The target was the ATP-binding cassette domain-containing protein of Streptococcus dysgalactiae.

Target sequence: MEILTLSHYQLEVGGNLLLSINQLHLHQGDKVFLIGDNGSGKTSFLQTLIGERRSYQGQLSLHSDVAYLLQLQAAQNQSGGEKVMASLKALFQKNASLLILDEPTNYLDLVAMEALERCLKQYPYPFVLVSHDQQFVSSVVNRCYVIRDGQLEEIDKDHF

Starting binder sequence: MLTDDEQLDEIFRRVKEAAEQHGLPLPDDVDMLIMFKHPDGDRRVTIYYVFRDGELVNVFRVQ

The two are predicted to dock like this:
């Protein structure tokens, strides 16, 4: 079952074409890693998926709910893993049909990171993950996309 | 052209404004946000879960 569909999608930011995607389909089994340099349009792209940004052309269809986790800034006091896991458990219990995780591991110690890994491995719906922790990502994703030269390209998940 | 950090600042500013409109001003040191969006007829409803250092400090609904 398709959860998200893009067709002839073109993202513009500040009057500049930043990303073109001819076709993208996310299905219930897709666990996606999204790679892109700072300024490549990752955050703006994710914001169009959740309806927070409207600066795109083409077709974008998302037929159900979405939960978007976003790290706003560095914590002043690093939490123990238990506090962060409580917030992540609340996220997973919503069972959104698309989950978007933008740098979810920044505050996690090893114990909490392993718990997040288990939750993502068992999550029944697709997700899109942006993270700098490649070992964590490789254990939970099954598809990988890179933003390169204004295009979205699928690459082998075992070679990132 | 906005960097990822500048886009995050814009998002945080919008979330702060939405929270203030609901009488729940956010502390300056909140660090994580979960936005849950679901259909509600022809309108989308957003529920914001706002965290500071791993603790939930606000929950509010917009539109």
């Amino acid at each position: 079952m398709e959860i998200l569909t893009l067709s002839h999608y073109q993202l513009e930011v500040g009057g500049n074409l930043l990303l073109s995607i001819n076709q993208l389909h996310l299905h219930q089994g897709d666990k996606v890693f999204l790679i892109g340099d700072n300024g490549s349009g990752k955050t703006s792209f994710l914001q169009t998926l959740i309806g927070e940004r409207r600066s795109y052309q083409g077709q974008l269809s998302l037929h159900s709910d979405v939960a978007y986790l976003l790290q706003l800034q560095a914590a002043q006091n690093q939490s123990g893993g238990e506090k962060v896991m409580a917030s992540l458990k609340a996220l997973f219990q919503k069972n959104a049909s698309l989950l978007i995780l933008d740098e979810p591991t920044n505050y996690l110690d090893l114990v909490a990171m392993e718990a997040l890994e288990r939750c993502l491995k068992q999550y029944p719906y697709p997700f899109v993950l942006v993270s700098h922790d490649q070992q964590f990502v490789s254990s939970v994703v099954n598809r990988c996309y890179v933003i390169r030269d204004g295009q979205l390209e699928e690459i082998d998940k075992d070679h990132f | 052209m906005l960097t990822d950090d500048e886009q995050l600042d814009e998002i945080f500013r919008r979330v702060k404004e939405a929270a203030e409109q609901h009488g729940l001003p956010l502390p300056d040191d909140v660090d994580m946000l979960i936005m849950f969006k679901h259909p509600d007829g022809d309108r989308r409803v957003t529920i914001y879960y706002v965290f500071r250092d791993g603790e939930l400090v606000n929950v509010f609904r917009v539109q």

Every structure and outcome here came from a model's prediction rather than from an experiment.

## Design 1: E10W and D31L

Relative to the starting binder, our initial working design, E10W with D31L made the predicted interaction much weaker. Binder E10, in the first helix, had only grazed target R53. D31, in the first strand, had paired its backbone with target L72 and rested against Q73 and A75. The variant could not be placed reliably on the target. Both substitutions traded a charge for a hydrophobic group, and either could have been responsible.

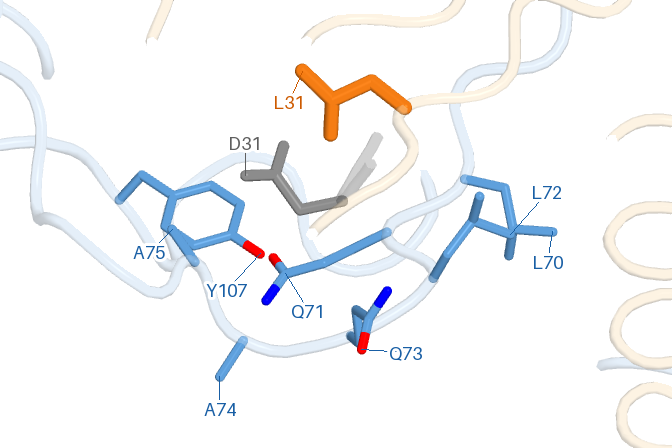
D31L near target L72, Q73 and A75, with the variant overlaid on the earlier pose, the old side chain gray, the new one orange and target residues blue. Dashes in these pictures mark polar contacts in a single prediction; a bond that most other predictions lack is treated as absent in the text.

## Design 2: M32Y

It seemed that M32Y left predicted affinity far lower. Binder M32, in the first strand, had nestled against target L69 and S87, and with tyrosine no dependable binding position emerged. A flexible methionine may fit a space that a rigid ring cannot.

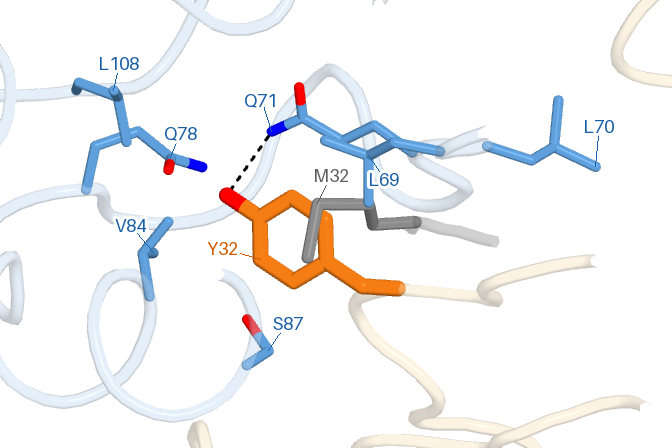
M32Y with target L69, Q71 and S87.

## Design 3: D5M and M35F

The modelled interaction between the target and the D5M/M35F variant benefited greatly. Binder position 5, in the first helix, made no lasting target contact with either side chain. In the first strand, F35 kept methionine's contacts with target E52 and Y68, including the backbone pairing with Y68, and also reached I50 and L70.

Elsewhere, binder L8 gained contact with target L72, while binder D31 and R44 formed hydrogen bonds involving target Q71 and S64, respectively. Binder F36 lost touch with target A96, and binder K37 lost its packing against target V66. The ring plausibly filled a hydrophobic patch more completely, although the substitutions were never tested apart. Both were carried forward into the working design.

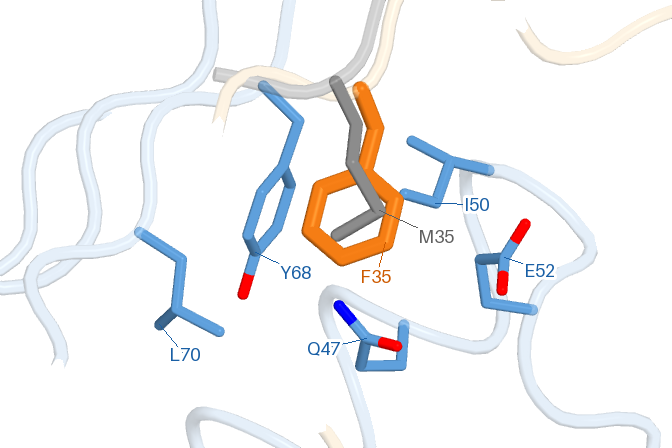
M35F with target I50, E52, Y68 and L70.

## Design 4: D42G

After D42G, the modelled interface was plausibly much less stable. Binder D42 lay in a loop with no persistent contact with the target, yet the variant had no well-defined binding position. The contacts did not explain this, though glycine might have loosened the loop between the strands.

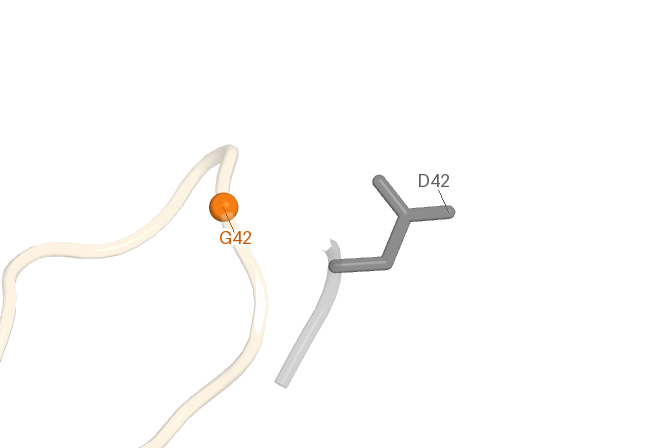
D42G, with no target residue near enough to be drawn.

## Design 5: L33M and R44E

The binder was modified through L33M and R44E, and its predicted affinity fell sharply. In the first strand, M33 preserved leucine's backbone pairing with target L70 and its contact with L72. In the second strand, E44 lost arginine's hydrogen bond to the backbone of target S64.

Binder I34 gained contact with target A90, but binder L8 left target L72, and binder D31 lost backbone hydrogen bonds with target Q71 and Q73. The charge reversal may have been unfavorable, or methionine may have supported its neighbors less well than leucine.

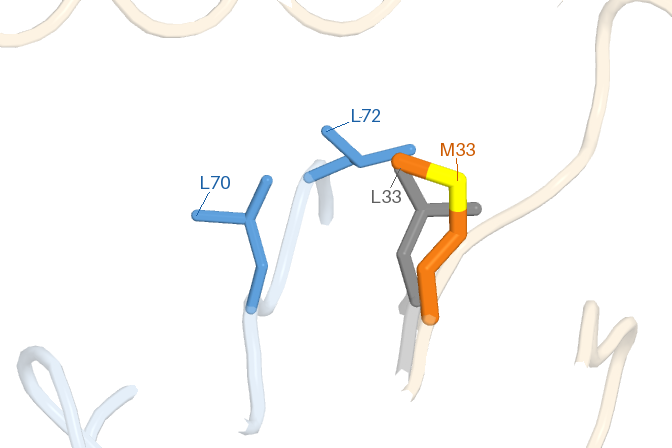
L33M with target L70 and L72.

## Design 6: V30G and L33A

Our model estimated that V30G with L33A greatly diminished binding. Binder V30, in the loop before the first strand, had made a backbone hydrogen bond to target Q73. L33 had paired with target L70 and leaned on L72. The variant's placement was uncertain. Shrinking both side chains could have removed hydrophobic support and made the start of the strand too mobile.

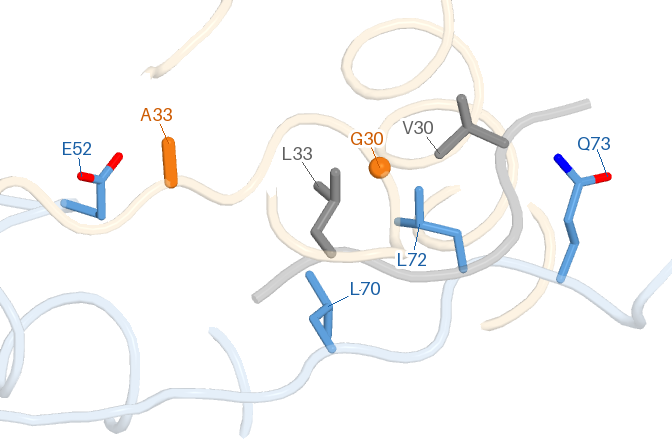
L33A and V30G, overlaid on the earlier pose, near target L70, L72 and Q73.

## Design 7: I11L

Relative to the working design, I11L made the predicted interaction far weaker. Binder I11, in the first helix, had fitted against target Q47 and L70, whereas leucine met E52 instead. Binder Q7, L8 and V30 picked up contacts, but L8 lost target L72, and the hydrogen bonds from binder D31 to target Q71 and binder R44 to target S64 disappeared. Since the two side chains are isomers, the position of the branch probably mattered for seating the helix.

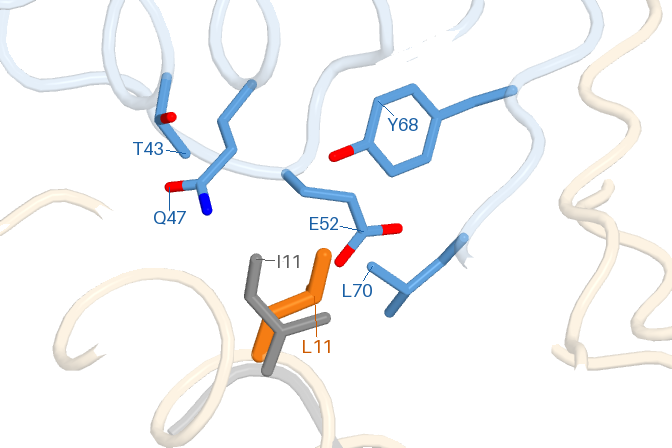
I11L with target Q47, E52 and L70.

## Design 8: M1L

It appeared that M1L left predicted affinity about where it was. At the binder's N-terminus, methionine had brushed target N16, L18 and G39, and leucine settled more firmly against N16 and L18. Extra contact at a probably mobile chain end seemed to be worth little, and the working design kept M1.

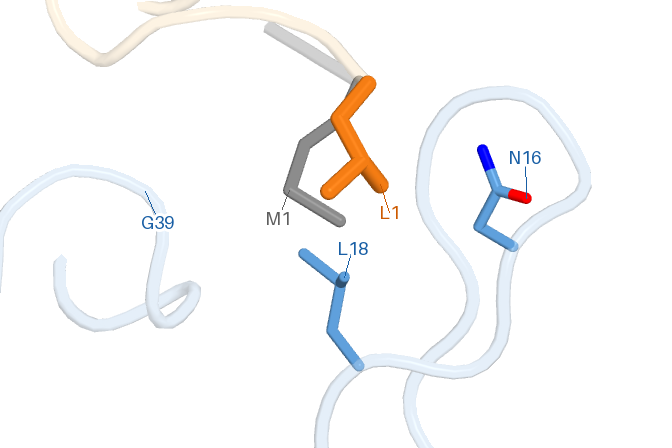
M1L with target N16, L18 and G39.

## Design 9: F51E and G54D

The computed interaction between the target and the F51E/G54D variant suffered badly. Binder F51, in the second strand, had lain against target S87, while G54, in the following loop, had skimmed target K83, V84, A86 and S87. No credible arrangement of the complex emerged. Two new carboxylates may have been costly to bury against this target helix, and the loop may have needed glycine's small size.

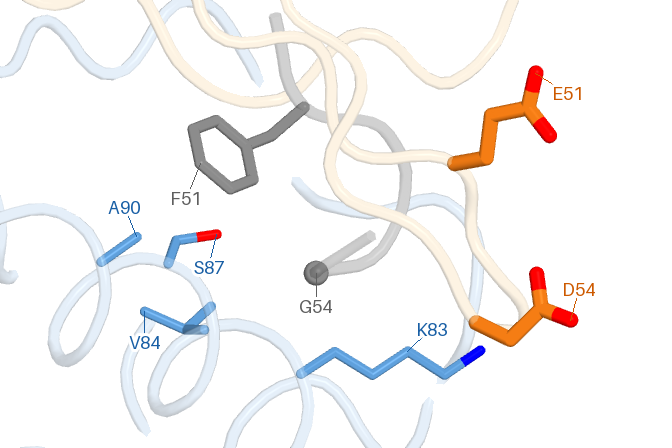
F51E and G54D, overlaid on the earlier pose, near target K83, V84, S87 and A90.

## Design 10: Q7R

With Q7R, the modelled interface was plausibly far less stable. Binder Q7, in the first helix, had hydrogen-bonded to both the backbone and the side chain of target S44. With arginine, the binder could not be positioned with any certainty. A glutamine amide can both donate and accept hydrogen bonds, whereas arginine's longer, charged side chain only donates, which may have been a poor match here.

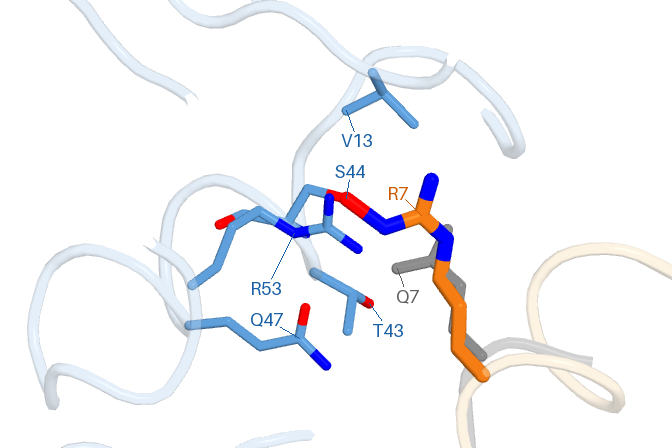
Q7R with target T43, S44, Q47 and R53.

## Design 11: V30I and D53W

With V30I and D53W in the binder, predicted affinity dropped steeply. Both positions lay in loops. V30 had made its backbone hydrogen bond to target Q73, and D53 had touched target N77 and hydrogen-bonded to its backbone. The variant found no convincing placement. Replacing a small polar group with tryptophan was the more drastic change, but the extra bulk at position 30 could also have contributed.

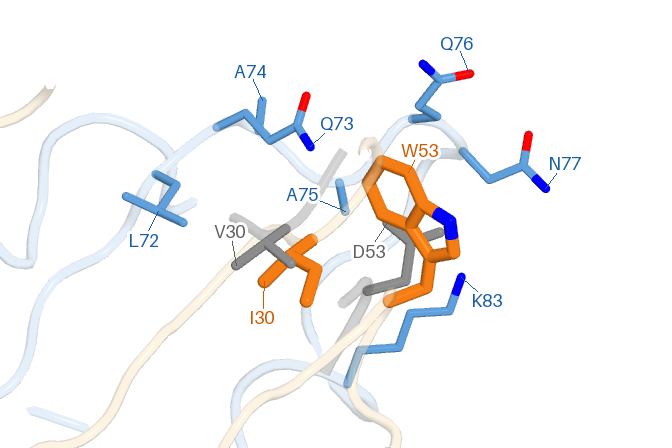
D53W and V30I with target Q73, Q76, N77 and K83.

## Design 12: F36W and F51H

Our model estimated that F36W with F51H reduced binding by a wide margin. Binder F36, in the first strand, had sat against target V66, A67 and K94, and F51 against target S87. How the variant would sit remained unresolved. Tryptophan may have crowded the first site, or histidine may have been too polar for the second.

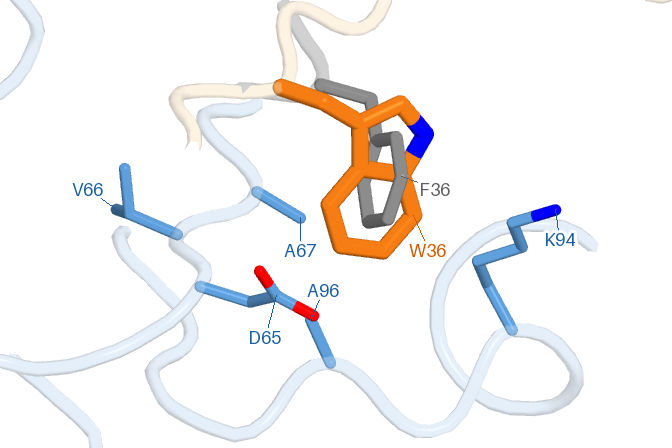
F36W with target V66, A67 and K94.

## Design 13: D29E and F51V

Compared with the working design, D29E with F51V made the predicted interaction much weaker. Binder D29, in the loop before the first strand, had touched target Q76, and F51 had covered target S87. Again, no reliable complex emerged. Glutamate, histidine and valine at position 51 had now all appeared in poorly scoring designs. That suggested a need for a large hydrophobic side chain, although each had come with a second substitution.

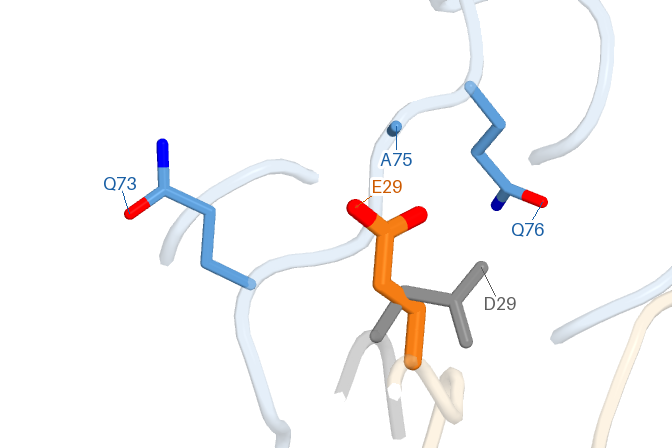
D29E with target Q73, A75 and Q76.

## Design 14: E10Q and F36L

It seemed that E10Q with F36L left predicted affinity essentially unchanged. Binder Q10 grazed target R53 just as glutamate had. L36 kept the contacts with target A67 and K94 but gave up V66. Binder P39 gained contact with target D65, and binder R44 lost its hydrogen bond to target S64. Neither the charge at position 10 nor the ring at position 36 appeared essential. The working design kept E10 and F36.

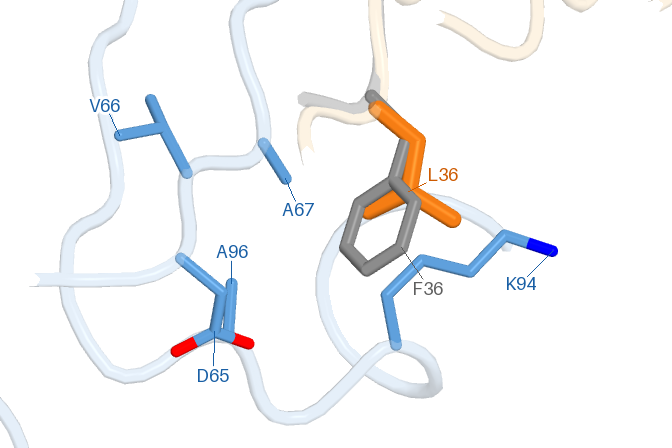
F36L with target V66, A67 and K94.

## Design 15: M1V

The modelled interaction between the target and the M1V variant was largely unaffected. At the binder's N-terminus, valine only brushed target G39, losing methionine's faint contacts with N16 and L18. Farther away, binder K37 gained packing against target V66, and binder P39 against target S64 and D65. As with leucine, the terminal side chain seemed to matter little, and M1 stayed.

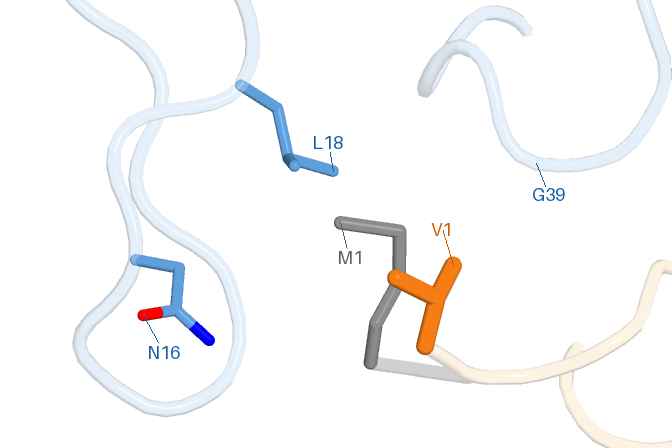
M1V with target N16, L18 and G39.

## Design 16: L2I and K37Y

Following L2I and K37Y, the modelled interface was plausibly much less stable. Binder L2, near the N-terminus, had only lightly touched target G39. K37, in the first strand, had formed a salt bridge with target E52, hydrogen-bonded to the backbone of I50, lain against both residues and paired with V66. The variant had no trustworthy placement. Losing lysine's charge and flexibility was the likelier cause, though it was not tested alone.

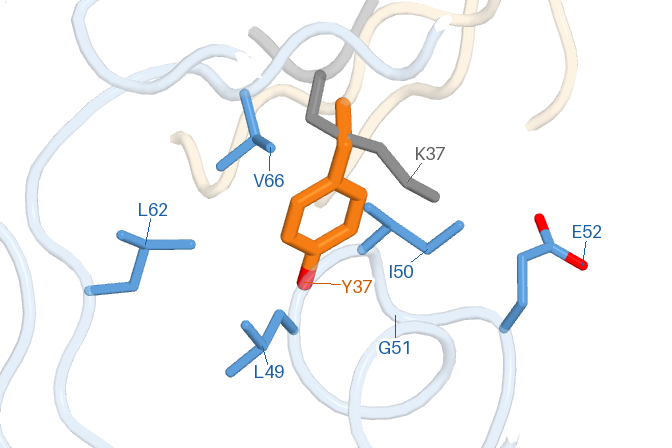
K37Y with target I50, E52 and V66.

## Design 17: R44W

The binder was modified through R44W, and its predicted affinity rose. In the second strand, binder R44 had hydrogen-bonded to the backbone of target S64, whereas tryptophan lay against target I50 and L62. Binder K37 gained packing against target V66, and binder P39 against target S64 and D65. Binder D31 lost its hydrogen bond to target Q71, and binder Y49 its packing against target K94.

Covering two hydrophobic residues was plausibly worth more than one polar bond, a reading consistent with the poor result of the variant carrying glutamate here. R44W joined the working design.

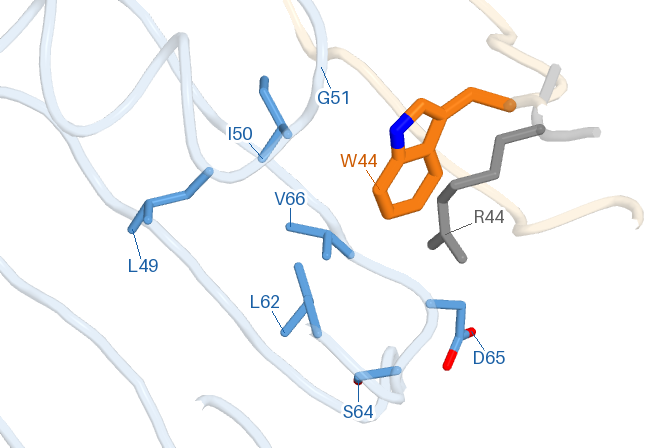
R44W with target I50, L62 and S64.

## What the predictions favored

The best design overall carried D5M, M35F and R44W. Its modelled interface was confident, and it was predicted to bind far better than the starting binder.

Final binder sequence: MLTDMEQLDEIFRRVKEAAEQHGLPLPDDVDMLIFFKHPDGDRWVTIYYVFRDGELVNVFRVQ

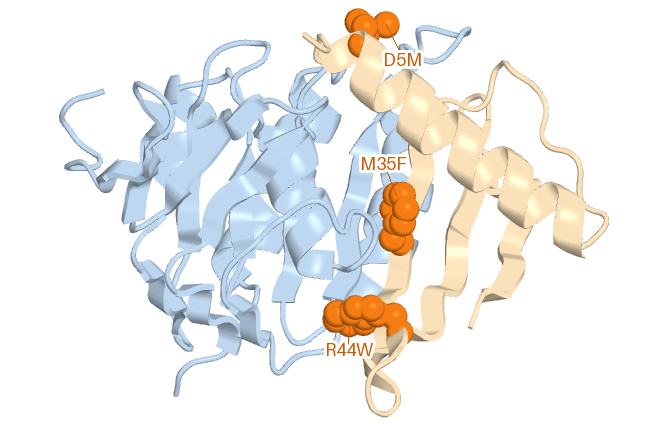
The whole final complex, with the target pale blue, the binder pale orange and the side chains that differ from the start as orange spheres.

The predictions favored a binder strand, residues 31 to 37, that paired its backbone with the target from V66 to Q73. Along it, they favored flexible M32 against target L69 and S87, L33 against L72, I34 against L69 and L91, and aromatic F35 over I50, Y68 and L70. Binder position 36 accepted phenylalanine or leucine, and binder K37 supplied a positive charge for target E52.

In the binder's first helix, they favored the amide of Q7 at target S44 and beta-branched I11 against Q47 and L70, with L8 and F12 covering L72. Binder D4 and R14 added salt bridges to target K42 and E52, though neither was varied. In the second strand, they favored a large aromatic at binder position 44 over target I50 and L62 and, less certainly, F51 against target S87.

The clearest binder substitutions to avoid were arginine at 7, leucine at 11, tyrosine at 32 and glycine at 42, even though that last position lay away from the target. Paired substitutions also cautioned against shrinking 30 and 33, placing acids at 44, 51 or 54, and adding bulky rings at 36, 37 or 53. Changing the binder's first residue brought no clear gain in predicted binding.